Side-chain swaps in a nanobody directed at ACR

The target was ACR from Methanosarcinaceae, possibly a single domain of the protein.

Target sequence: MILKANGECIASDVEFAESYFQQIKGLMFRKQLPMESALIFVMDKAKTISIHMLFVNFPIDVLFLDENKNILKISTLRPWTGFAWSRDTRYIIEMNAGMASKSSLKAGEKLSFRSGTD

Starting nanobody, numbered sequentially along the chain: EVQLVESGGGVVQPGGSLRLSCAASGFAISLNIMYWYRQAAGIERELIASIAILGSTSYADSVKGRFTISRDNSENTMYLQMNSLRAEDTGLYYCVKHENTLLRVIDLDENAHWGQGTLVTVSS

Predicted starting complex, target first:
Amino acid sequence: MILKANGECIASDVEFAESYFQQIKGLMFRKQLPMESALIFVMDKAKTISIHMLFVNFPIDVLFLDENKNILKISTLRPWTGFAWSRDTRYIIEMNAGMASKSSLKAGEKLSFRSGTD
Amino acid sequence: EVQLVESGGGVVQPGGSLRLSCAASGFAISLNIMYWYRQAAGIERELIASIAILGSTSYADSVKGRFTISRDNSENTMYLQMNSLRAEDTGLYYCVKHENTLLRVIDLDENAHWGQGTLVTVSS
């Protein structure tokens, strides 16, 4: 699950894009993302990263996070045409469009989540 | 085989305009996400504008509202219209193509083809 610093849960069903194929595919060809679900991309180090929406059929909120899981940037991306990039990015979180606003997320906030199975 | 040739740089007064061109060969710009970077002396290269495969554009805050990226797919050429130029816009301007543009998430720090750059000088 993904938590705000105050303990509020913003996504309960978290999927990680760990393999090369998962990083290519992501949310491509899906009909929708379940309401409380998120997909997380984990980089091997902080990088300048871009994300596109080709073959993604629904709008999403994208969070770019630094190495300490602080939100650097929040973008709402339109189906197919959405595109965004951010510097110093270690994690990218994809959620349904509107979820960042619903949870009152802002750049500079720190998030908590486990990476993997432990 | 992949070549990117920038042109249109020059000297211009503050508040002036320039239009940069990037002629591409060896690949189709219509099938790639294309980027403009700039580099001032002593500073890291800065990504300032991009145009996605389906034509959506994105800009750095430092140039938003003043610069416009565009392309002509039939001429395989990308452009950067720069208006309301400031001294801080002085630098070398590069057009850039990254490898692996089919990935949802693209590492922009690696695997790039760069042009030679065109110099823009904004001075009184």

All structures and effects on binding described here came from computation, and none was measured.

The first variant, L102→V/R104→N in CDR3, scored below the starting design, which remained the parent. Binder L102 had only grazed target M28 and H52. Binder R104, in contrast, had packed against target M28, I51 and V56, hydrogen-bonded with the backbone of H52 and formed a salt bridge with E94. The variant could not be placed reliably on the target. Asparagine may have been too short to span this site, although the two swaps were not separated.

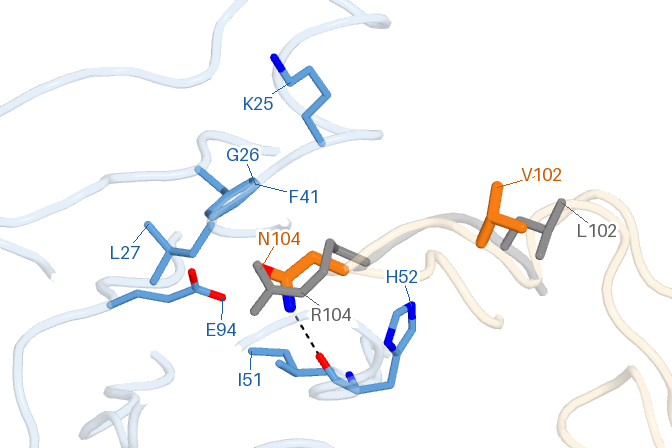
The L102→V/R104→N swaps near target I51, H52 and E94, with old side chains in gray, new ones in orange and target residues in blue. The close-ups each come from a single predicted structure, whose polar contacts are dashed; some don't hold up in repeat predictions, and the text doesn't count them.

R104→V on its own was also a predicted loss. No dependable model of the complex emerged, but a short, branched hydrocarbon cannot reproduce arginine's side-chain bonds to target E94 and the H52 backbone. The position therefore appeared to need reach, a polar tip, or both.

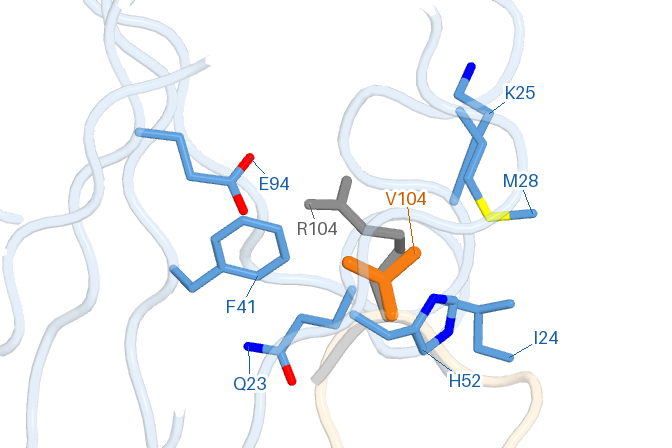
R104→V with target M28, F41, H52 and E94.

T101→S in CDR3 scored level with the parent and was not kept. Threonine and serine alike made only glancing contact with target H52, so the methyl group that distinguishes them probably had little part in the interface.

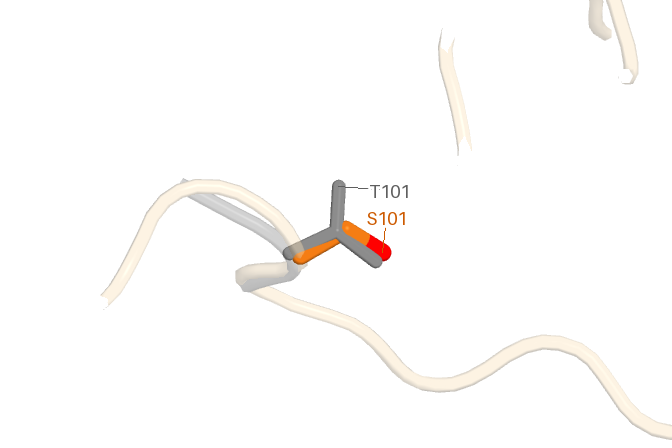
T101→S, with no target residue near enough to be drawn.

The calculation strongly disfavored L103→S/L108→K. Binder L103 had rested against helical Y20 and I24 of the target, while binder L108 had lain against target T48 and S50 and shared a backbone hydrogen bond with T48. Exchanging both leucines for polar residues may have disturbed packing at two points along CDR3. The variant's binding geometry was uncertain, however, and the loss could not be assigned to either swap.

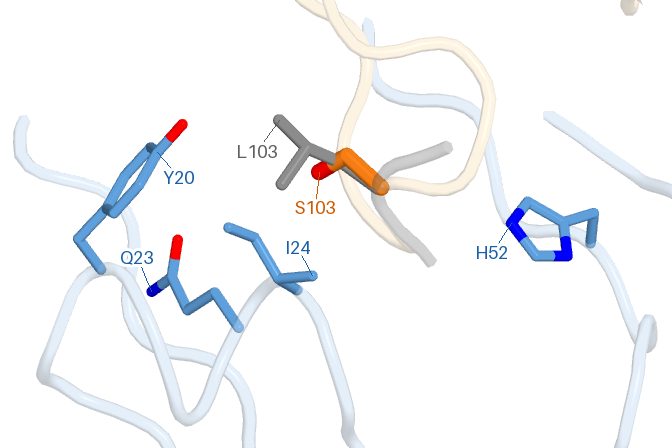
L103→S beside target Y20, Q23, I24 and H52.

R104→F/I106→W was computed to be unfavorable, and its contacts could not be modelled with confidence. Phenylalanine offers a nonpolar surface for target M28 and I51 but has no hydrogen-bond donor for E94. Binder I106 had engaged target S50 through its main chain, a pairing that a bulky tryptophan might have disturbed. Either change could have been responsible.

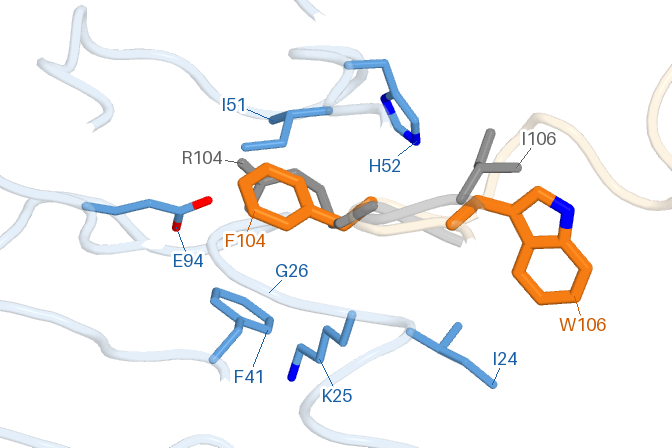
R104→F/I106→W with target I24, F41, I51, H52 and E94.

L108→Y scored below the parent. The leucine had fitted against target T48 and S50 while its backbone bonded to that of T48. No reliable arrangement was found for the tyrosine variant, but one plausible reading was that a broad, rigid ring fitted poorly where the two main chains ran close together.

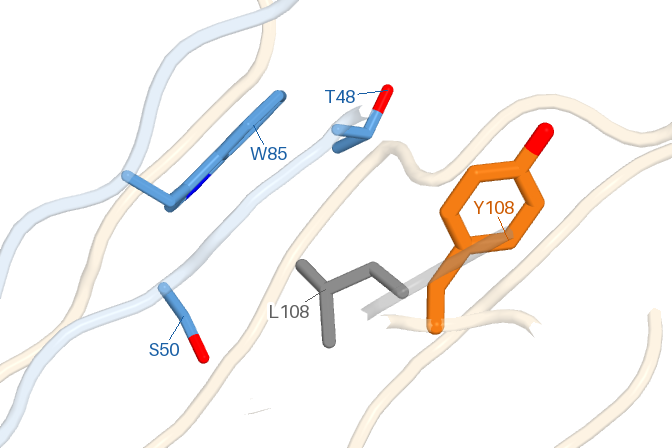
L108→Y near target T48, S50 and W85.

D107→N in CDR3 was computed to be neutral, and the parent was retained. The amide gave up aspartate's salt bridge to target K47 but still lay against that lysine. Elsewhere, binder D109 gained contact with K47, and binder A60 lost contact with target W85. The charge pair at position 107 thus seemed dispensable.

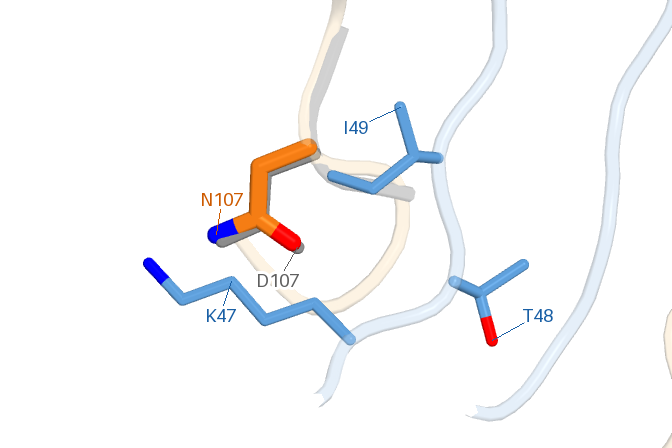
D107→N beside target K47, T48 and I49.

S56→T in CDR2 was a predicted gain and became the new parent. Threonine preserved serine's hydrogen bond to the backbone of target T81 and added packing against target F83. Its extra methyl group probably supplied a nonpolar contact with the ring while the hydroxyl kept its role. The gain came despite lost contacts between binder A60 and target W85 and between binder V105 and target I49.

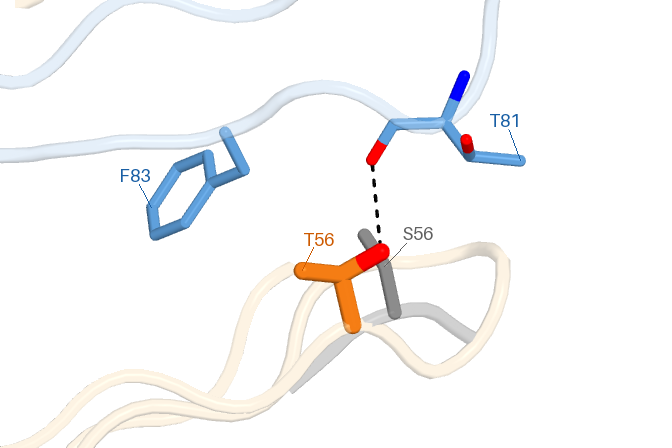
S56→T with target T81 and F83.

On this parent, I33→Y/D107→Y produced no appreciable predicted change and was set aside. In CDR1, Y33 kept isoleucine's contact with target F83 and also reached H52. Binder Y107 exchanged the salt bridge for broader packing over target M43, K47 and I49. Meanwhile binder S50 parted from target F83, and binder L108 from target I49, so the contacts made by the larger rings may have been offset by those lost.

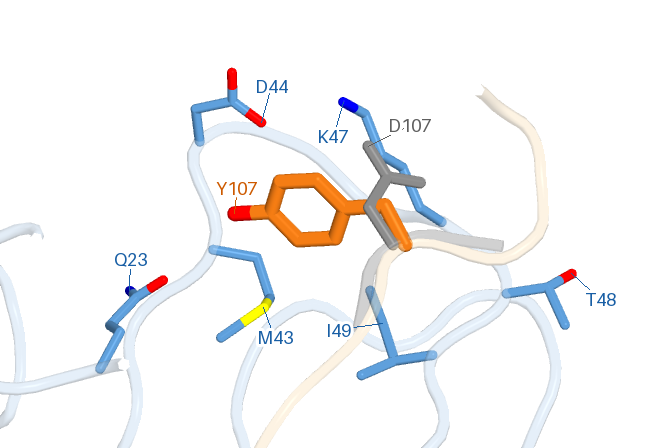
D107→Y among target M43, K47, T48 and I49.

R104→Q scored about the same as the parent, and arginine was kept. Glutamine replaced the salt bridge to target E94 with a hydrogen bond, still packed against M28, I51 and H52, and bonded to the target backbone at I24, L27 and H52, although contact with V56 lapsed. Set beside the asparagine, valine and phenylalanine variants, this suggested that the site called for a long side chain with a hydrogen-bonding tip, and that positive charge was optional.

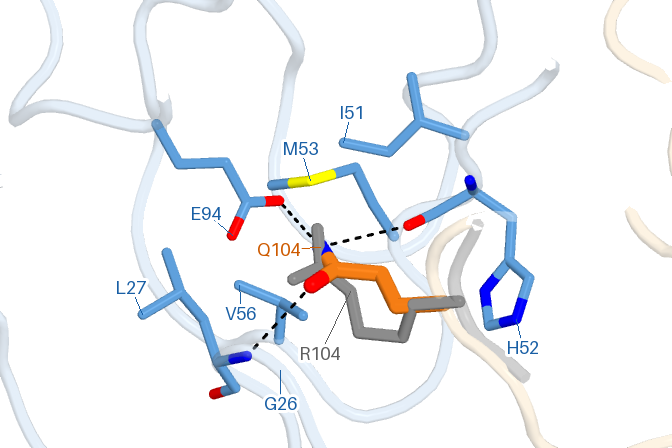
R104→Q with target L27, I51, H52, V56 and E94.

L108→F was disfavored by the calculation. Leucine had contacted target T48, I49 and S50, whereas phenylalanine touched only T48 and lost the backbone hydrogen bond to it. Neighboring binder D109 also lost its packing on T48 and its bond to that residue's backbone, although binder A60 regained target W85. As suspected for tyrosine, an aromatic ring appeared to push this end of CDR3 out of alignment.

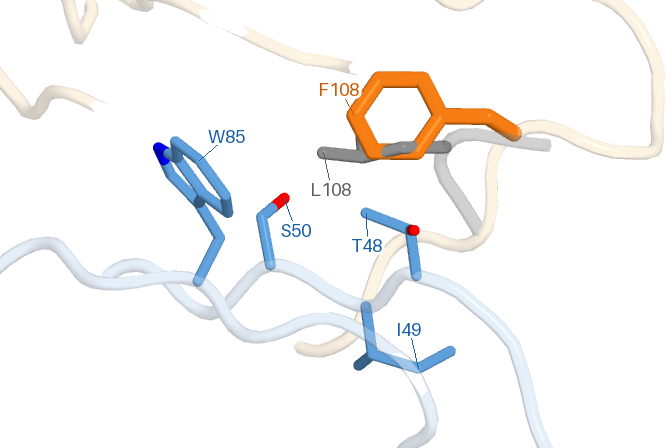
L108→F near target T48, I49, S50 and W85.

A predicted loss also followed L54→S in CDR2. The binder's leucine had nestled against target L54, W80 and T81, of which serine reached only T81. Binder T56 also lost its packing on target F83, and binder S58 its hydrogen bond to target W85. A small polar residue presumably left this largely hydrophobic patch uncovered and loosened the rest of CDR2.

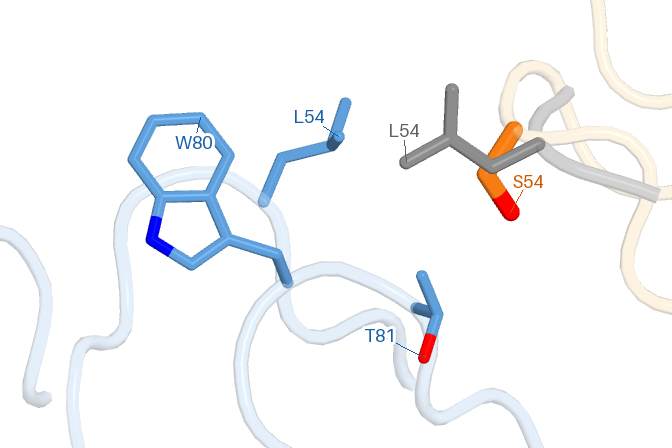
Binder L54→S facing target L54, W80 and T81.

The calculation was indifferent to V105→I in CDR3, which was not carried forward. Both side chains sat against the same hydrophobic cluster of target F41, M43, I51 and I92, and binder R104 picked up a backbone hydrogen bond with target I24. The cluster apparently accommodated an extra carbon without rewarding it.

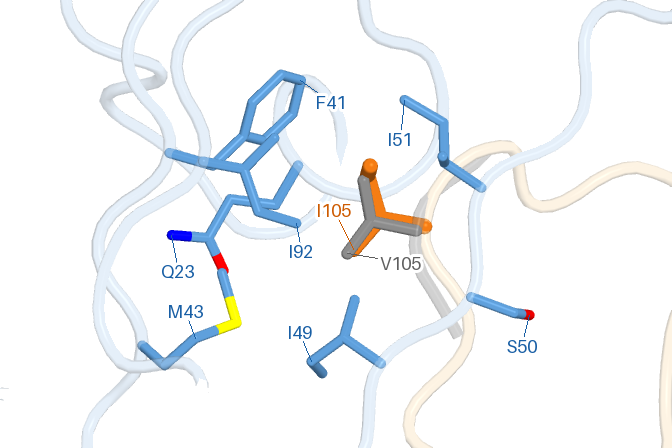
V105→I among target F41, M43, I51 and I92.

S58→A/H98→Y scored above the parent, and both swaps were carried forward alongside S56→T. In CDR2, S58 had hydrogen-bonded to target W85, whereas alanine packed against both F83 and W85. Binder position 98 in CDR3 made no consistent target contact as either histidine or tyrosine. A methyl group suited to two aromatic rings was the more visible explanation, but neither swap was tested alone, and an indirect effect of Y98 on the loop remained possible.

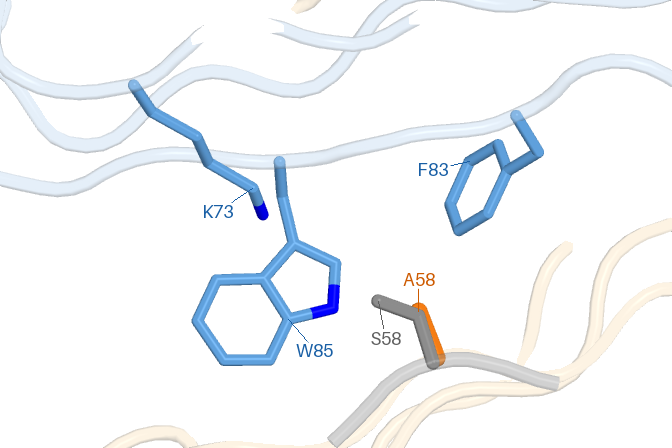
S58→A with target K73, F83 and W85.

Y35→E in CDR1 brought a large predicted loss. The tyrosine had hydrogen-bonded to target S50 and packed against target F83, and the variant yielded no trustworthy model of the complex. Glutamate is shorter and lacks the ring, so it probably gave up these contacts while placing a charge beside a nonpolar surface.

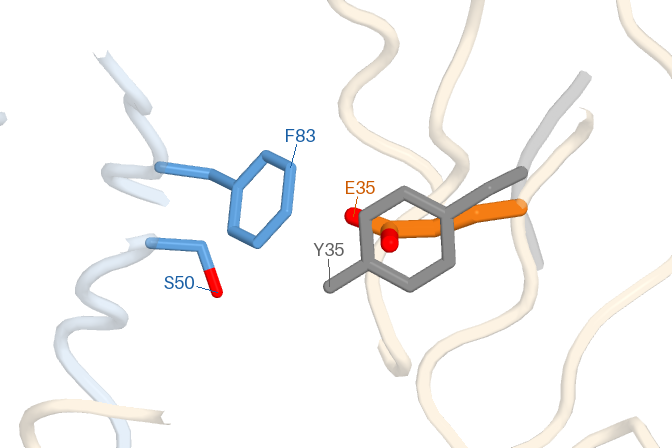
Y35→E beside target S50 and F83.

L108→Q was neither favored nor disfavored, and leucine stayed. Glutamine preserved the backbone pairing with target T48, added hydrogen bonds to that residue and packed against K47 and T48 in place of T48, I49 and S50. Other contacts shifted both ways: binder A60 regained target W85, for example, while binder V105 lost target I92. Unlike the aromatic rings, this flexible, uncharged side chain seemed compatible with the close approach of the two backbones.

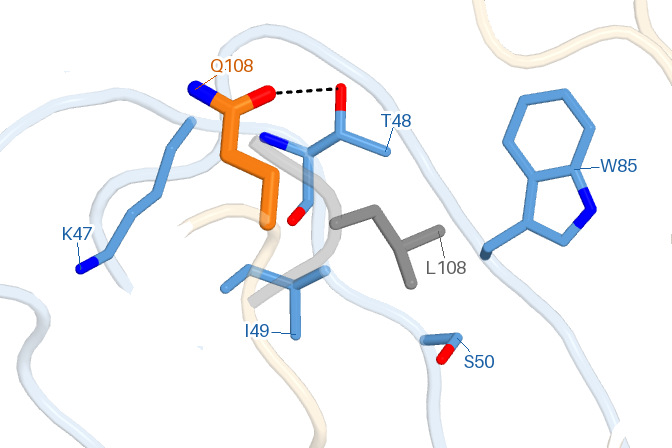
L108→Q near target K47, T48, I49 and S50.

L103→G/D107→P was computed to be favorable and was adopted. Glycine gave up leucine's packing on target Y20, Q23 and I24 but kept the backbone hydrogen bond to target H52. Proline lost the salt bridge and lay against target K47 and I49. Binder R104, V105 and L108 also lost contact with target I51, I92 and I49, respectively, so the contacts alone did not explain the gain. Proline may have stiffened CDR3 in a suitable shape, or glycine may have eased a turn, but their effects were not separated.

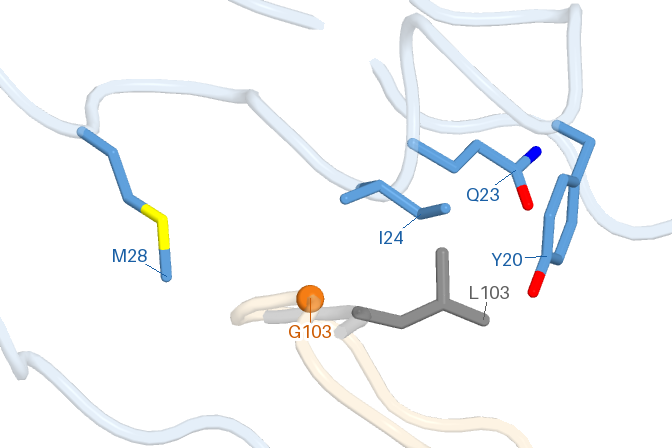
L103→G beside target Y20, Q23, I24 and M28.

This last variant was the best design overall. It carried S56→T/S58→A/H98→Y/L103→G/D107→P and scored far above the starting nanobody, although its interface was predicted with only moderate confidence.

Final sequence: EVQLVESGGGVVQPGGSLRLSCAASGFAISLNIMYWYRQAAGIERELIASIAILGTTAYADSVKGRFTISRDNSENTMYLQMNSLRAEDTGLYYCVKYENTLGRVIPLDENAHWGQGTLVTVSS

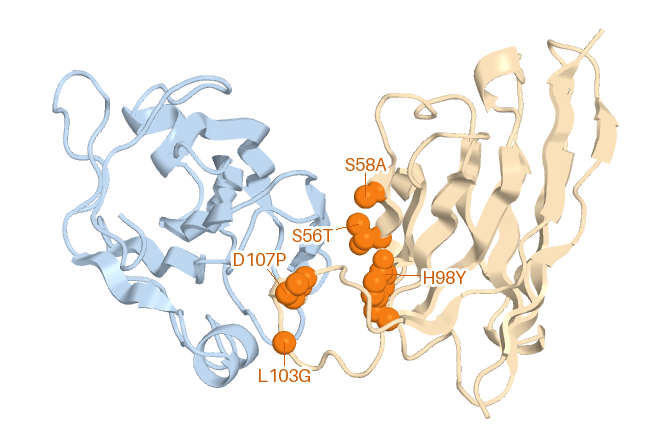
The whole final complex, with the target in pale blue, the binder in pale orange and the side chains that differ from the start as orange spheres.

Taken together, the predictions favored a binder that engaged two regions of ACR. In the first, CDR3 ran along target residues 48 to 52, with the backbones of binder positions 104, 106 and 108 bonded to target H52, S50 and T48. Position 104 needed a long hydrogen-bond donor able to reach target E94, with arginine and glutamine scoring alike. Valine or isoleucine at 105 suited the hydrophobic cluster around target F41 and I51, and leucine or glutamine at 108 preserved the backbone pairing. Glycine at 103 and proline at 107 were favored as a pair, and the salt bridge to target K47 was not required.

The second region was the largely nonpolar surface formed by target L54, W80, F83 and W85. Here the predictions favored binder tyrosine at 35, leucine at 54 and threonine at 56, together with alanine at 58, which was tested only alongside tyrosine at 98. The single swaps to avoid were glutamate at 35, serine at 54, valine at 104 and phenylalanine or tyrosine at 108. Paired swaps that put asparagine or phenylalanine at 104 were also disfavored, and serine at 103 with lysine at 108 strongly so. Added bulk at the interface was not in itself rewarded, and the favored designs combined modest, closely fitting side chains with intact backbone hydrogen bonds along CDR3.